# Mutating an antibody Fv against a Coemansia GSKIP domain-containing protein

The starting design is an antibody Fv that sits across a largely helical face of its target, a GSKIP domain-containing protein from Coemansia. All structures and binding effects described here come from computation, not experiment.

Target: MAGFTNGKDVEHEFALELQEHQYGIRSFTTPKVLRGQQHALQVESQLTLLDDVVVQVELDKRGYTMTSTSAAHLATYLNQPFEALTSLLLAISPEFQQAMHKNLQSKLAALARSQGEPSASDPSN

Starting Fv: VH: QVQLVQSGAEVKKPGSSVKVSCKASGGSLRHRAVSWVRQAPGQGLEWMGGIIPVLGTTNYAQKFQGRVTITADESSAYMELSSLRSEDTAVYYCATGPPGSGYSRFDYWGQGTLVTVSS VL: DIQMTQSPSTLSASVGDRVTITCRASQNINIYLAWYQQKPGKAPNLLIYKADKLQTGVPSRFSGSGSGTEFTLTISSLQPDDLATYYCQQGDPTVTFGQGTKVEVK

Predicted complex (target, then binder):
């Protein structure tokens, strides 16, 4: 977990993580410090997952924790901190798993094209 | 806090195979990116490949494609390297990081496993 | 593969000096660059990730900067504990390390 010095740093880190992985999230609210908790460096965001499940996620020194969910089957993950947002999302969202896999495969394909790898049928070479 | 503990040192003959294990304690590997990185004596760090266990997918460095197999279960990861040669003599590390953006950083490392390949 | 080139390969400096190590990527890697410290006989330790984010427990004299293809690790005031080899790393989608920079004391 990175060392944060104030609530704006924590909000910024959470926002960057959300933006980096938005390919696998339907939408999210702008991360904001929890009211009356600026010294605790606790920041929250509400995420709508690709299957329309809504979850509340908090970032603090323990990491990312889902504190509420609209899906009963996710209750087992409530209040369990994850060191990375993506680890939490992989645990609670099969659609995120699929999106991340697809994203990775796309990057591998692009790298192979930039390396000049032969493909008889690829006109974009 | 996750600790990664690797299997002990091995001495192997050319042409054989080695399998190195990496056990996580105090956590799970399922939702992490797990990689194998080696370092020959006096040399730099060389990525061999990795796995994201929950996705069940592996990615190998081109140099090792066809010779390396990486697998994992809930608490352990394994790397098997076949057709060993003397230049495979190295310390082999397992390392983990967040699974986003591929293998963009490794925040936990095992202690390393020396594999010596000699006649 | 994306090539990572560090400079210098070896650096000799006195305690208290400002030390700068650079890393150049052969392709744009945005901010996705990590820095590691490795002492003899030990595994590497993560110092910096995403170009400028300090890993928990790393002293504040370490800092990182850069984006795109040019990145810098700075030690503002070299300490004896900082004598090590430093590596840069990219890993999206496959991993490449720089060749390393050995920091020695004059």

Binder residues carry the prefix H: (heavy chain) or L: (light chain) and are numbered sequentially along each chain. Unprefixed residues belong to the target.

CDR-H1 and CDR-H3 meet the stretch from E83 to A91, where H:R32 forms a salt bridge with E83. CDR-H2 lies against L90, Q97, M100 and H101, and CDR-L3 covers K107, L108 and L111. To one side, L:K50 pairs with the acidic E17 and E20. Each candidate is compared with the parent sequence, the best design up to that point.

## L:Y32S and L:P93I

This pair is predicted to impair binding. In CDR-L1, serine loses the contact that tyrosine makes with E20. In CDR-L3, isoleucine keeps L108 and reaches L104 but gives up K107 and L111, while the neighboring L:D92 loses its salt bridge to K107. Either mutation could be responsible, and neither is kept.

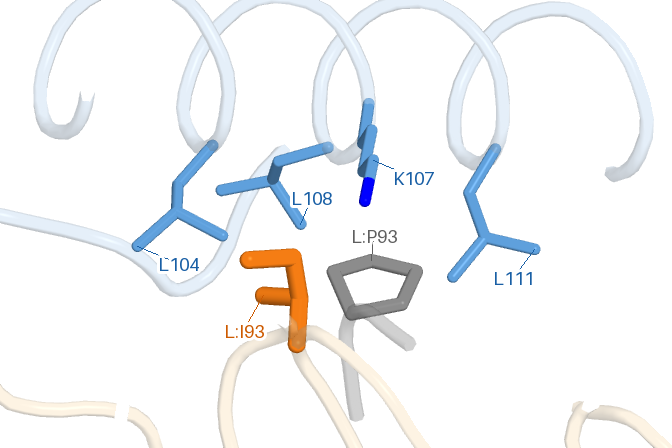
L:P93I beside L104, K107, L108 and L111, with the old side chain gray, the new one orange and target residues blue. The close-ups each come from a single predicted structure, whose polar contacts are dashed; the text counts only contacts that most of the models share.

## H:H31F and H:T57L

Together these are predicted to stabilize the complex. In CDR-H1, phenylalanine preserves histidine's contacts with S87, L90 and A91, along with the backbone hydrogen bond to S87. In CDR-H2, leucine retains H101 and extends to L104. Both mutations put a more hydrophobic side chain against a target leucine, which plausibly explains the gain. Both enter the parent sequence.

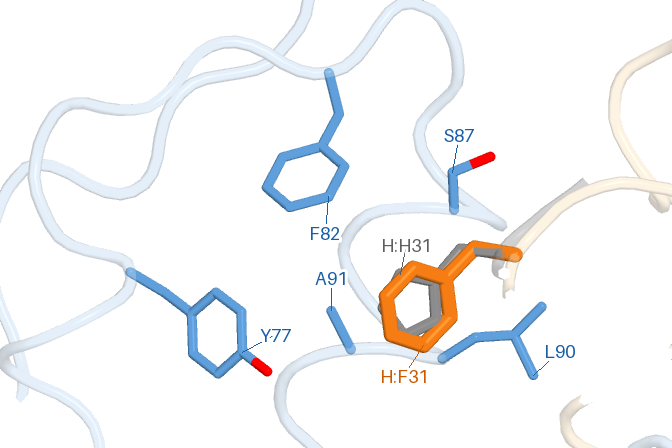
H:H31F with Y77, F82, S87, L90 and A91.

## H:F31Y and H:N59A

The combination is predicted to improve binding. Tyrosine makes the same contacts as phenylalanine, with no evident partner for its hydroxyl. In CDR-H2, asparagine only grazes L108 and S121, whereas alanine settles against L108, and nearby H:L57 picks up Q105. Removing a polar amide may let the loop fit this helix more closely, though the mutations' shares cannot be separated. Both are carried forward.

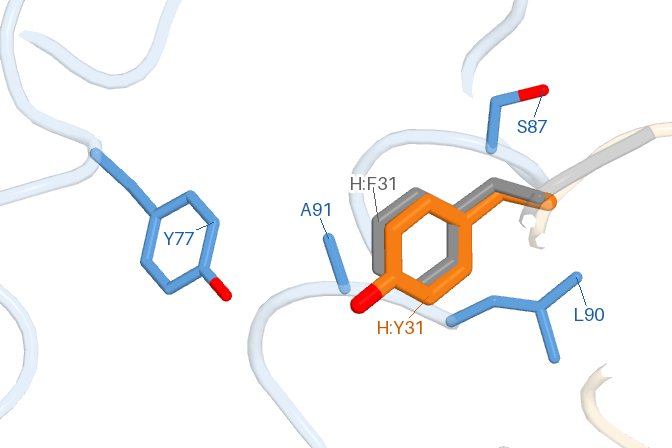
H:F31Y with Y77, S87, L90 and A91.

## H:Y31F and H:P99E

These mutations are predicted to be deleterious. Phenylalanine still meets L90 and A91 but here loses S87. In CDR-H3, proline lies against T86 and L90 and hydrogen-bonds to T86 through its backbone. Glutamate surrenders all of this and brings its negative charge near E17. Since phenylalanine holds S87 in an earlier candidate, I suspect the glutamate more. The parent sequence stands.

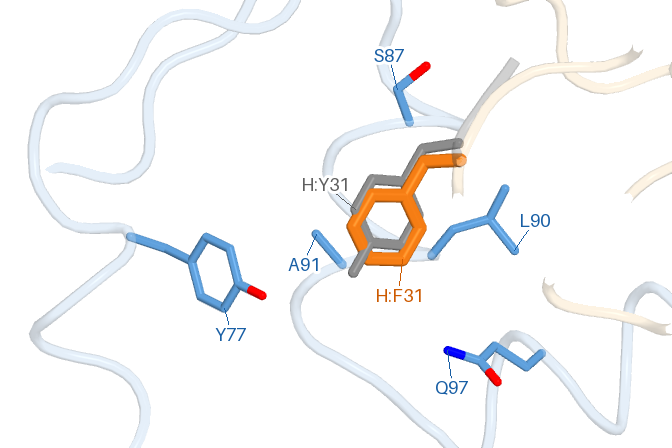
H:Y31F with Y77, S87, L90, A91 and Q97.

## H:L57F and H:D107N

Here the changes are predicted to destabilize the complex. Phenylalanine adds L108 to leucine's contacts with H101, L104 and Q105, and asparagine removes a CDR-H3 negative charge from beside E83. Both look attractive locally, but the Fv moves on the target: H:Y31 loses S87, and H:R32 loses its salt bridge to E83. Those losses may outweigh the gains, and the pair is dropped.

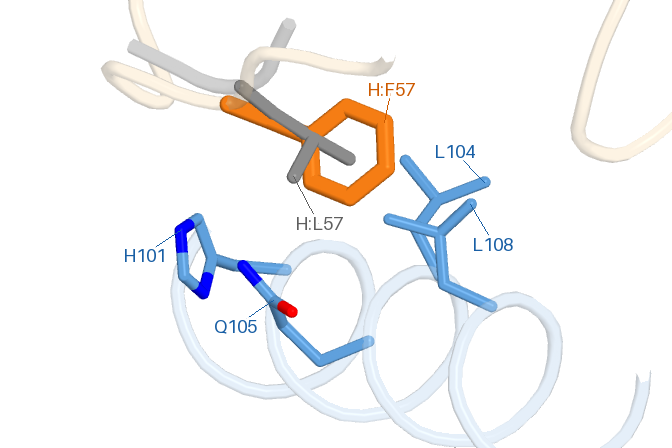
H:L57F with H101, L104, Q105 and L108.

## H:Y31N and H:P99E

This candidate is predicted to impair binding severely and is discarded. Asparagine has no lasting hold on the patch that tyrosine covers, and glutamate keeps L90 but loses T86. The earlier H:P99E candidate differs only in having phenylalanine at H:31 and suffers less, so the ring is favored over the small amide, probably because it buries more surface around L90 and A91.

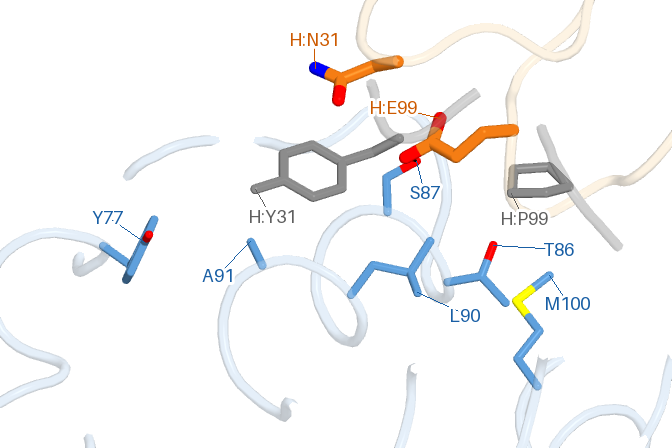
H:P99E and H:Y31N with Y77, T86, S87, L90, A91 and M100.

## H:L57T and L:P93Q

The pair is predicted to be strongly deleterious. Threonine hydrogen-bonds to H101 but loses leucine's packing along H101, L104 and Q105. Glutamine retains K107 while letting go of L108 and L111. Polar side chains thus replace nonpolar ones at both sites, and the new hydrogen bond apparently cannot repay the lost leucine contacts. Neither mutation is retained.

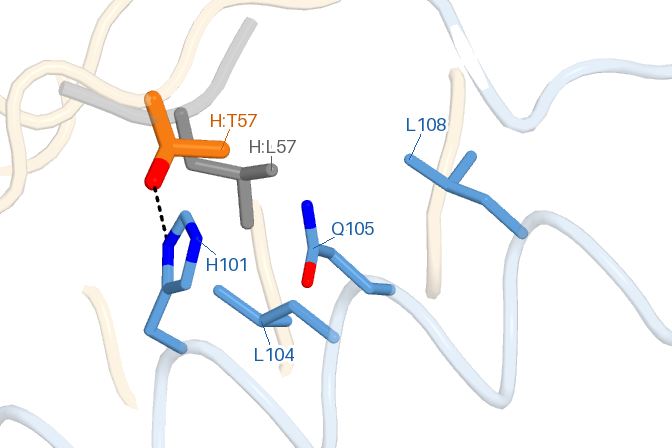
H:L57T with H101, L104, Q105 and L108.

## H:Y108R and L:Y32R

These mutations are predicted to be roughly neutral. Arginines near glutamates might be expected to form salt bridges, but neither does. H:R108 loses tyrosine's hydrogen bond and packing with E83, and L:R32 only brushes E20. General electrostatic attraction may offset the losses, though the contacts do not show it. The parent sequence keeps both tyrosines.

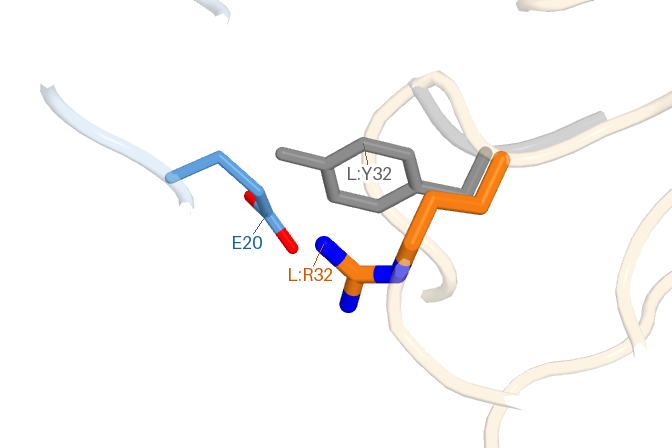
L:Y32R beside E20.

## H:Y103D and L:Y49T

This combination is predicted to be beneficial, and the local contacts do not explain why. The CDR-H3 tyrosine has no consistent partner, and its replacement sits near the similarly charged E13 and E17. The framework threonine loses a marginal contact with E13.

Elsewhere, backbone hydrogen bonds appear from H:S101 to H21 and from L:L54 to G3, while L:K50 loses its salt bridge to E20. Removing the bulky rings may let the surrounding loops reseat. Both mutations join the parent sequence.

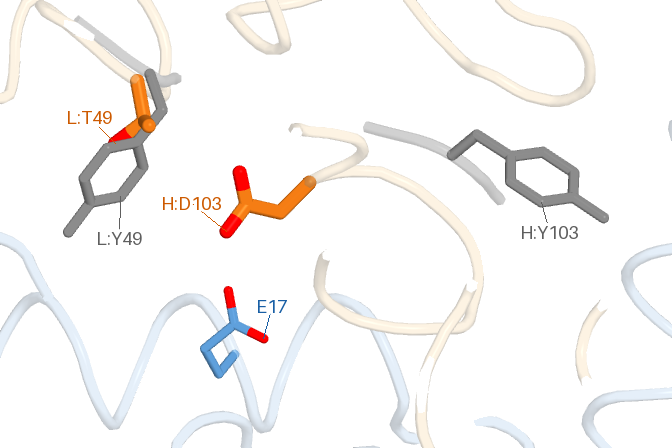
H:Y103D and L:Y49T near E17, with the old binder superposed on the new pose.

## H:Y31R and L:P93Y

Together they are predicted to destabilize the complex greatly. Arginine reaches L90 and A91 but loses S87, backbone hydrogen bond included. Tyrosine at L:93 touches only K107, leaving L108 and L111. Size alone seems insufficient at either site, and proline may matter for the shape it gives CDR-L3. The parent sequence is unchanged.

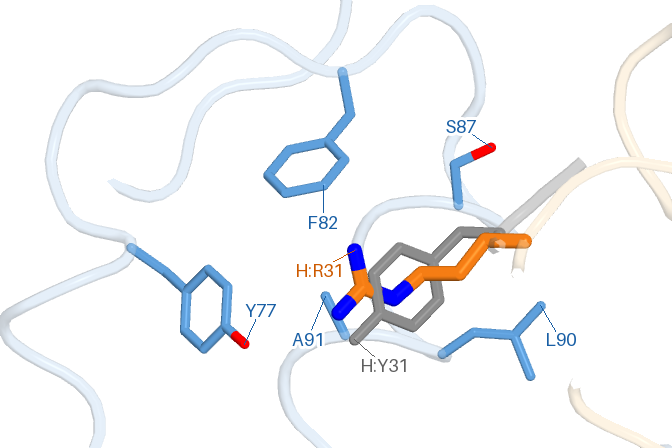
H:Y31R with Y77, F82, S87, L90 and A91.

## H:Y31S and H:T58W

These are predicted to impair binding sharply and are not kept. Serine makes only a glancing contact with S87 and leaves L90 and A91. In CDR-H2, tryptophan trades threonine's faint contact with L108 for P123 and N125 at the target's C-terminal end. Such a tail is probably mobile, and a poor substitute for the helical patch.

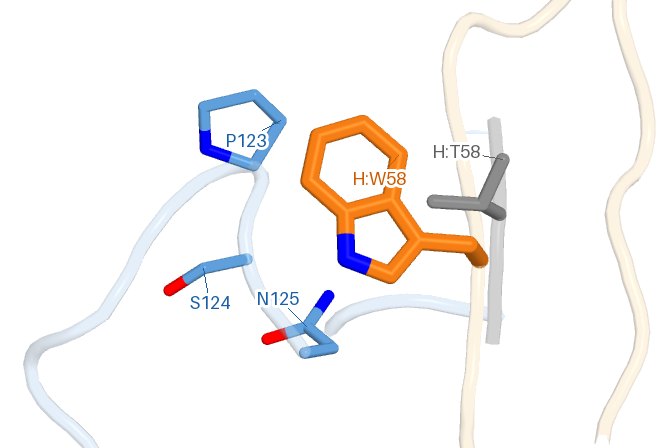
H:T58W with P123, S124 and N125.

## H:G102S and L:Q55Y

The predicted effect on binding is negligible. In CDR-H3, serine rests against E20, which glycine only skims, but adjacent H:S101 loses its backbone hydrogen bond to H21. In CDR-L2, tyrosine is as peripheral to the target's N-terminus as glutamine. Small gains and losses may cancel, and the parent sequence stays.

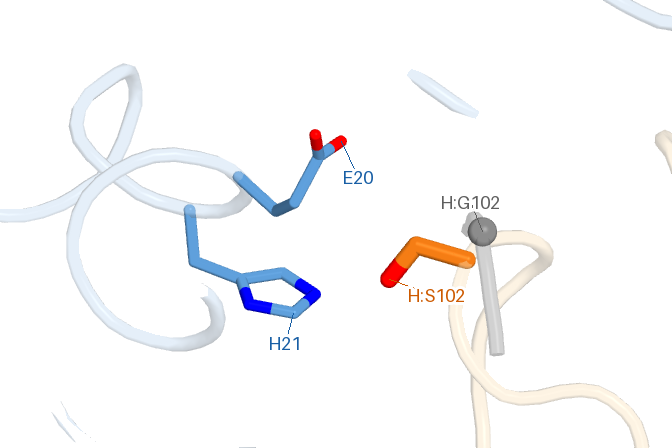
H:G102S with E20 and H21.

## L:K50D and L:P93A

This pair is predicted to be highly deleterious. In CDR-L2, aspartate abolishes lysine's salt bridges with E13 and E17, presumably because the charges now repel. Alanine loses proline's hold on K107, L108 and L111. With both light-chain footholds gone, the Fv changes position and H:A59 leaves L108. Neither mutation goes forward.

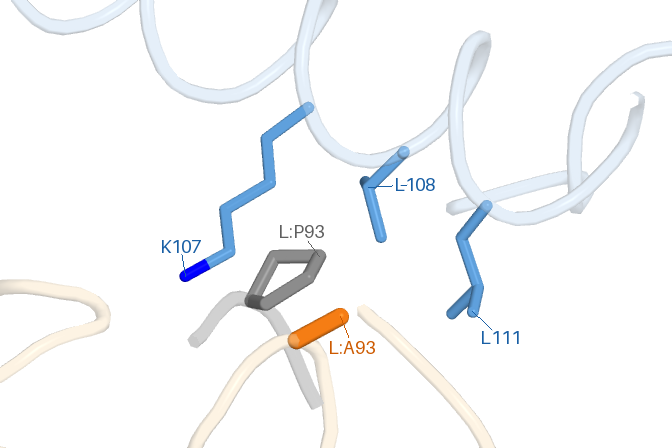
L:P93A with K107, L108 and L111.

## H:L57T and H:P99E

The candidate is predicted to destabilize the complex and is set aside. This time threonine keeps H101 and L104 and adds a hydrogen bond to H101. Glutamate holds T86 but exchanges L90 for M100. The clearer losses lie elsewhere in CDR-H3, where H:S101 releases H21 and H:Y108 releases E83, suggesting that proline helps organize the loop.

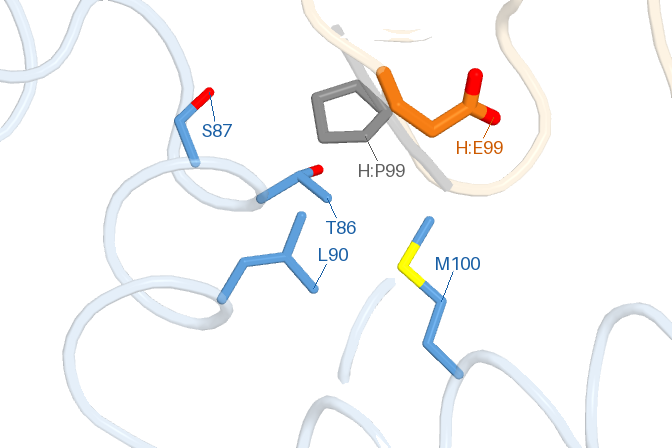
H:P99E with T86, S87, L90 and M100.

## The final design

The best design carries H:H31Y, H:T57L, H:N59A, H:Y103D and L:Y49T. It is predicted to bind far better than the start, with a confidently modelled interface.

Final Fv: VH: QVQLVQSGAEVKKPGSSVKVSCKASGGSLRYRAVSWVRQAPGQGLEWMGGIIPVLGLTAYAQKFQGRVTITADESSAYMELSSLRSEDTAVYYCATGPPGSGDSRFDYWGQGTLVTVSS VL: DIQMTQSPSTLSASVGDRVTITCRASQNINIYLAWYQQKPGKAPNLLITKADKLQTGVPSRFSGSGSGTEFTLTISSLQPDDLATYYCQQGDPTVTFGQGTKVEVK

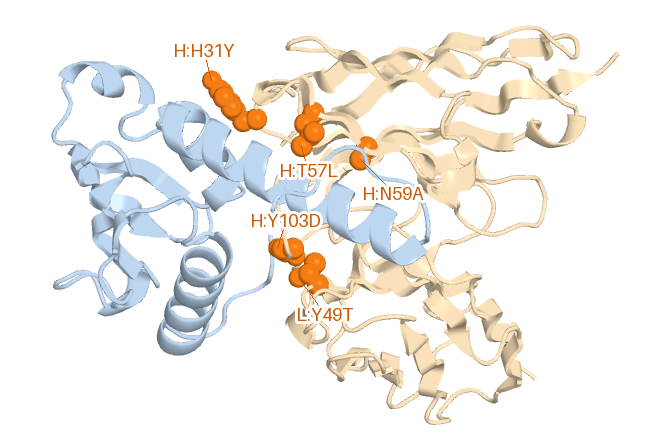
The final complex, with the target pale blue, the binder pale orange and side chains that differ from the start as orange spheres.

## What this target wants

The predictions favor nonpolar coverage of the helical surface from S87 to L111, although paired mutations leave most individual contributions inferred. H:31 suits tyrosine or phenylalanine over S87, L90 and A91. In CDR-H2, H:V54 and H:L55 cover L90 through H101, with leucine favored at H:57 against H101 and L104, and alanine at H:59 against L108. Prolines belong at H:99, over T86 and L90, and at L:93, over K107, L108 and L111. Every candidate replacing either is predicted to bind less well.

Around this core, the favored design pairs H:R32 with E83, L:K50 with E13 and E17, and L:D92 with K107. The benefit accompanying H:Y103D and L:Y49T may reflect reduced bulk, and does not establish a preference for acid near E13 and E17.

The predictions argue against small polar residues or arginine at H:31, threonine at H:57 and charge reversal at L:50. Extra aromatic bulk at H:57 or H:58 also appears unrewarding when it comes at the expense of the contacts around S87.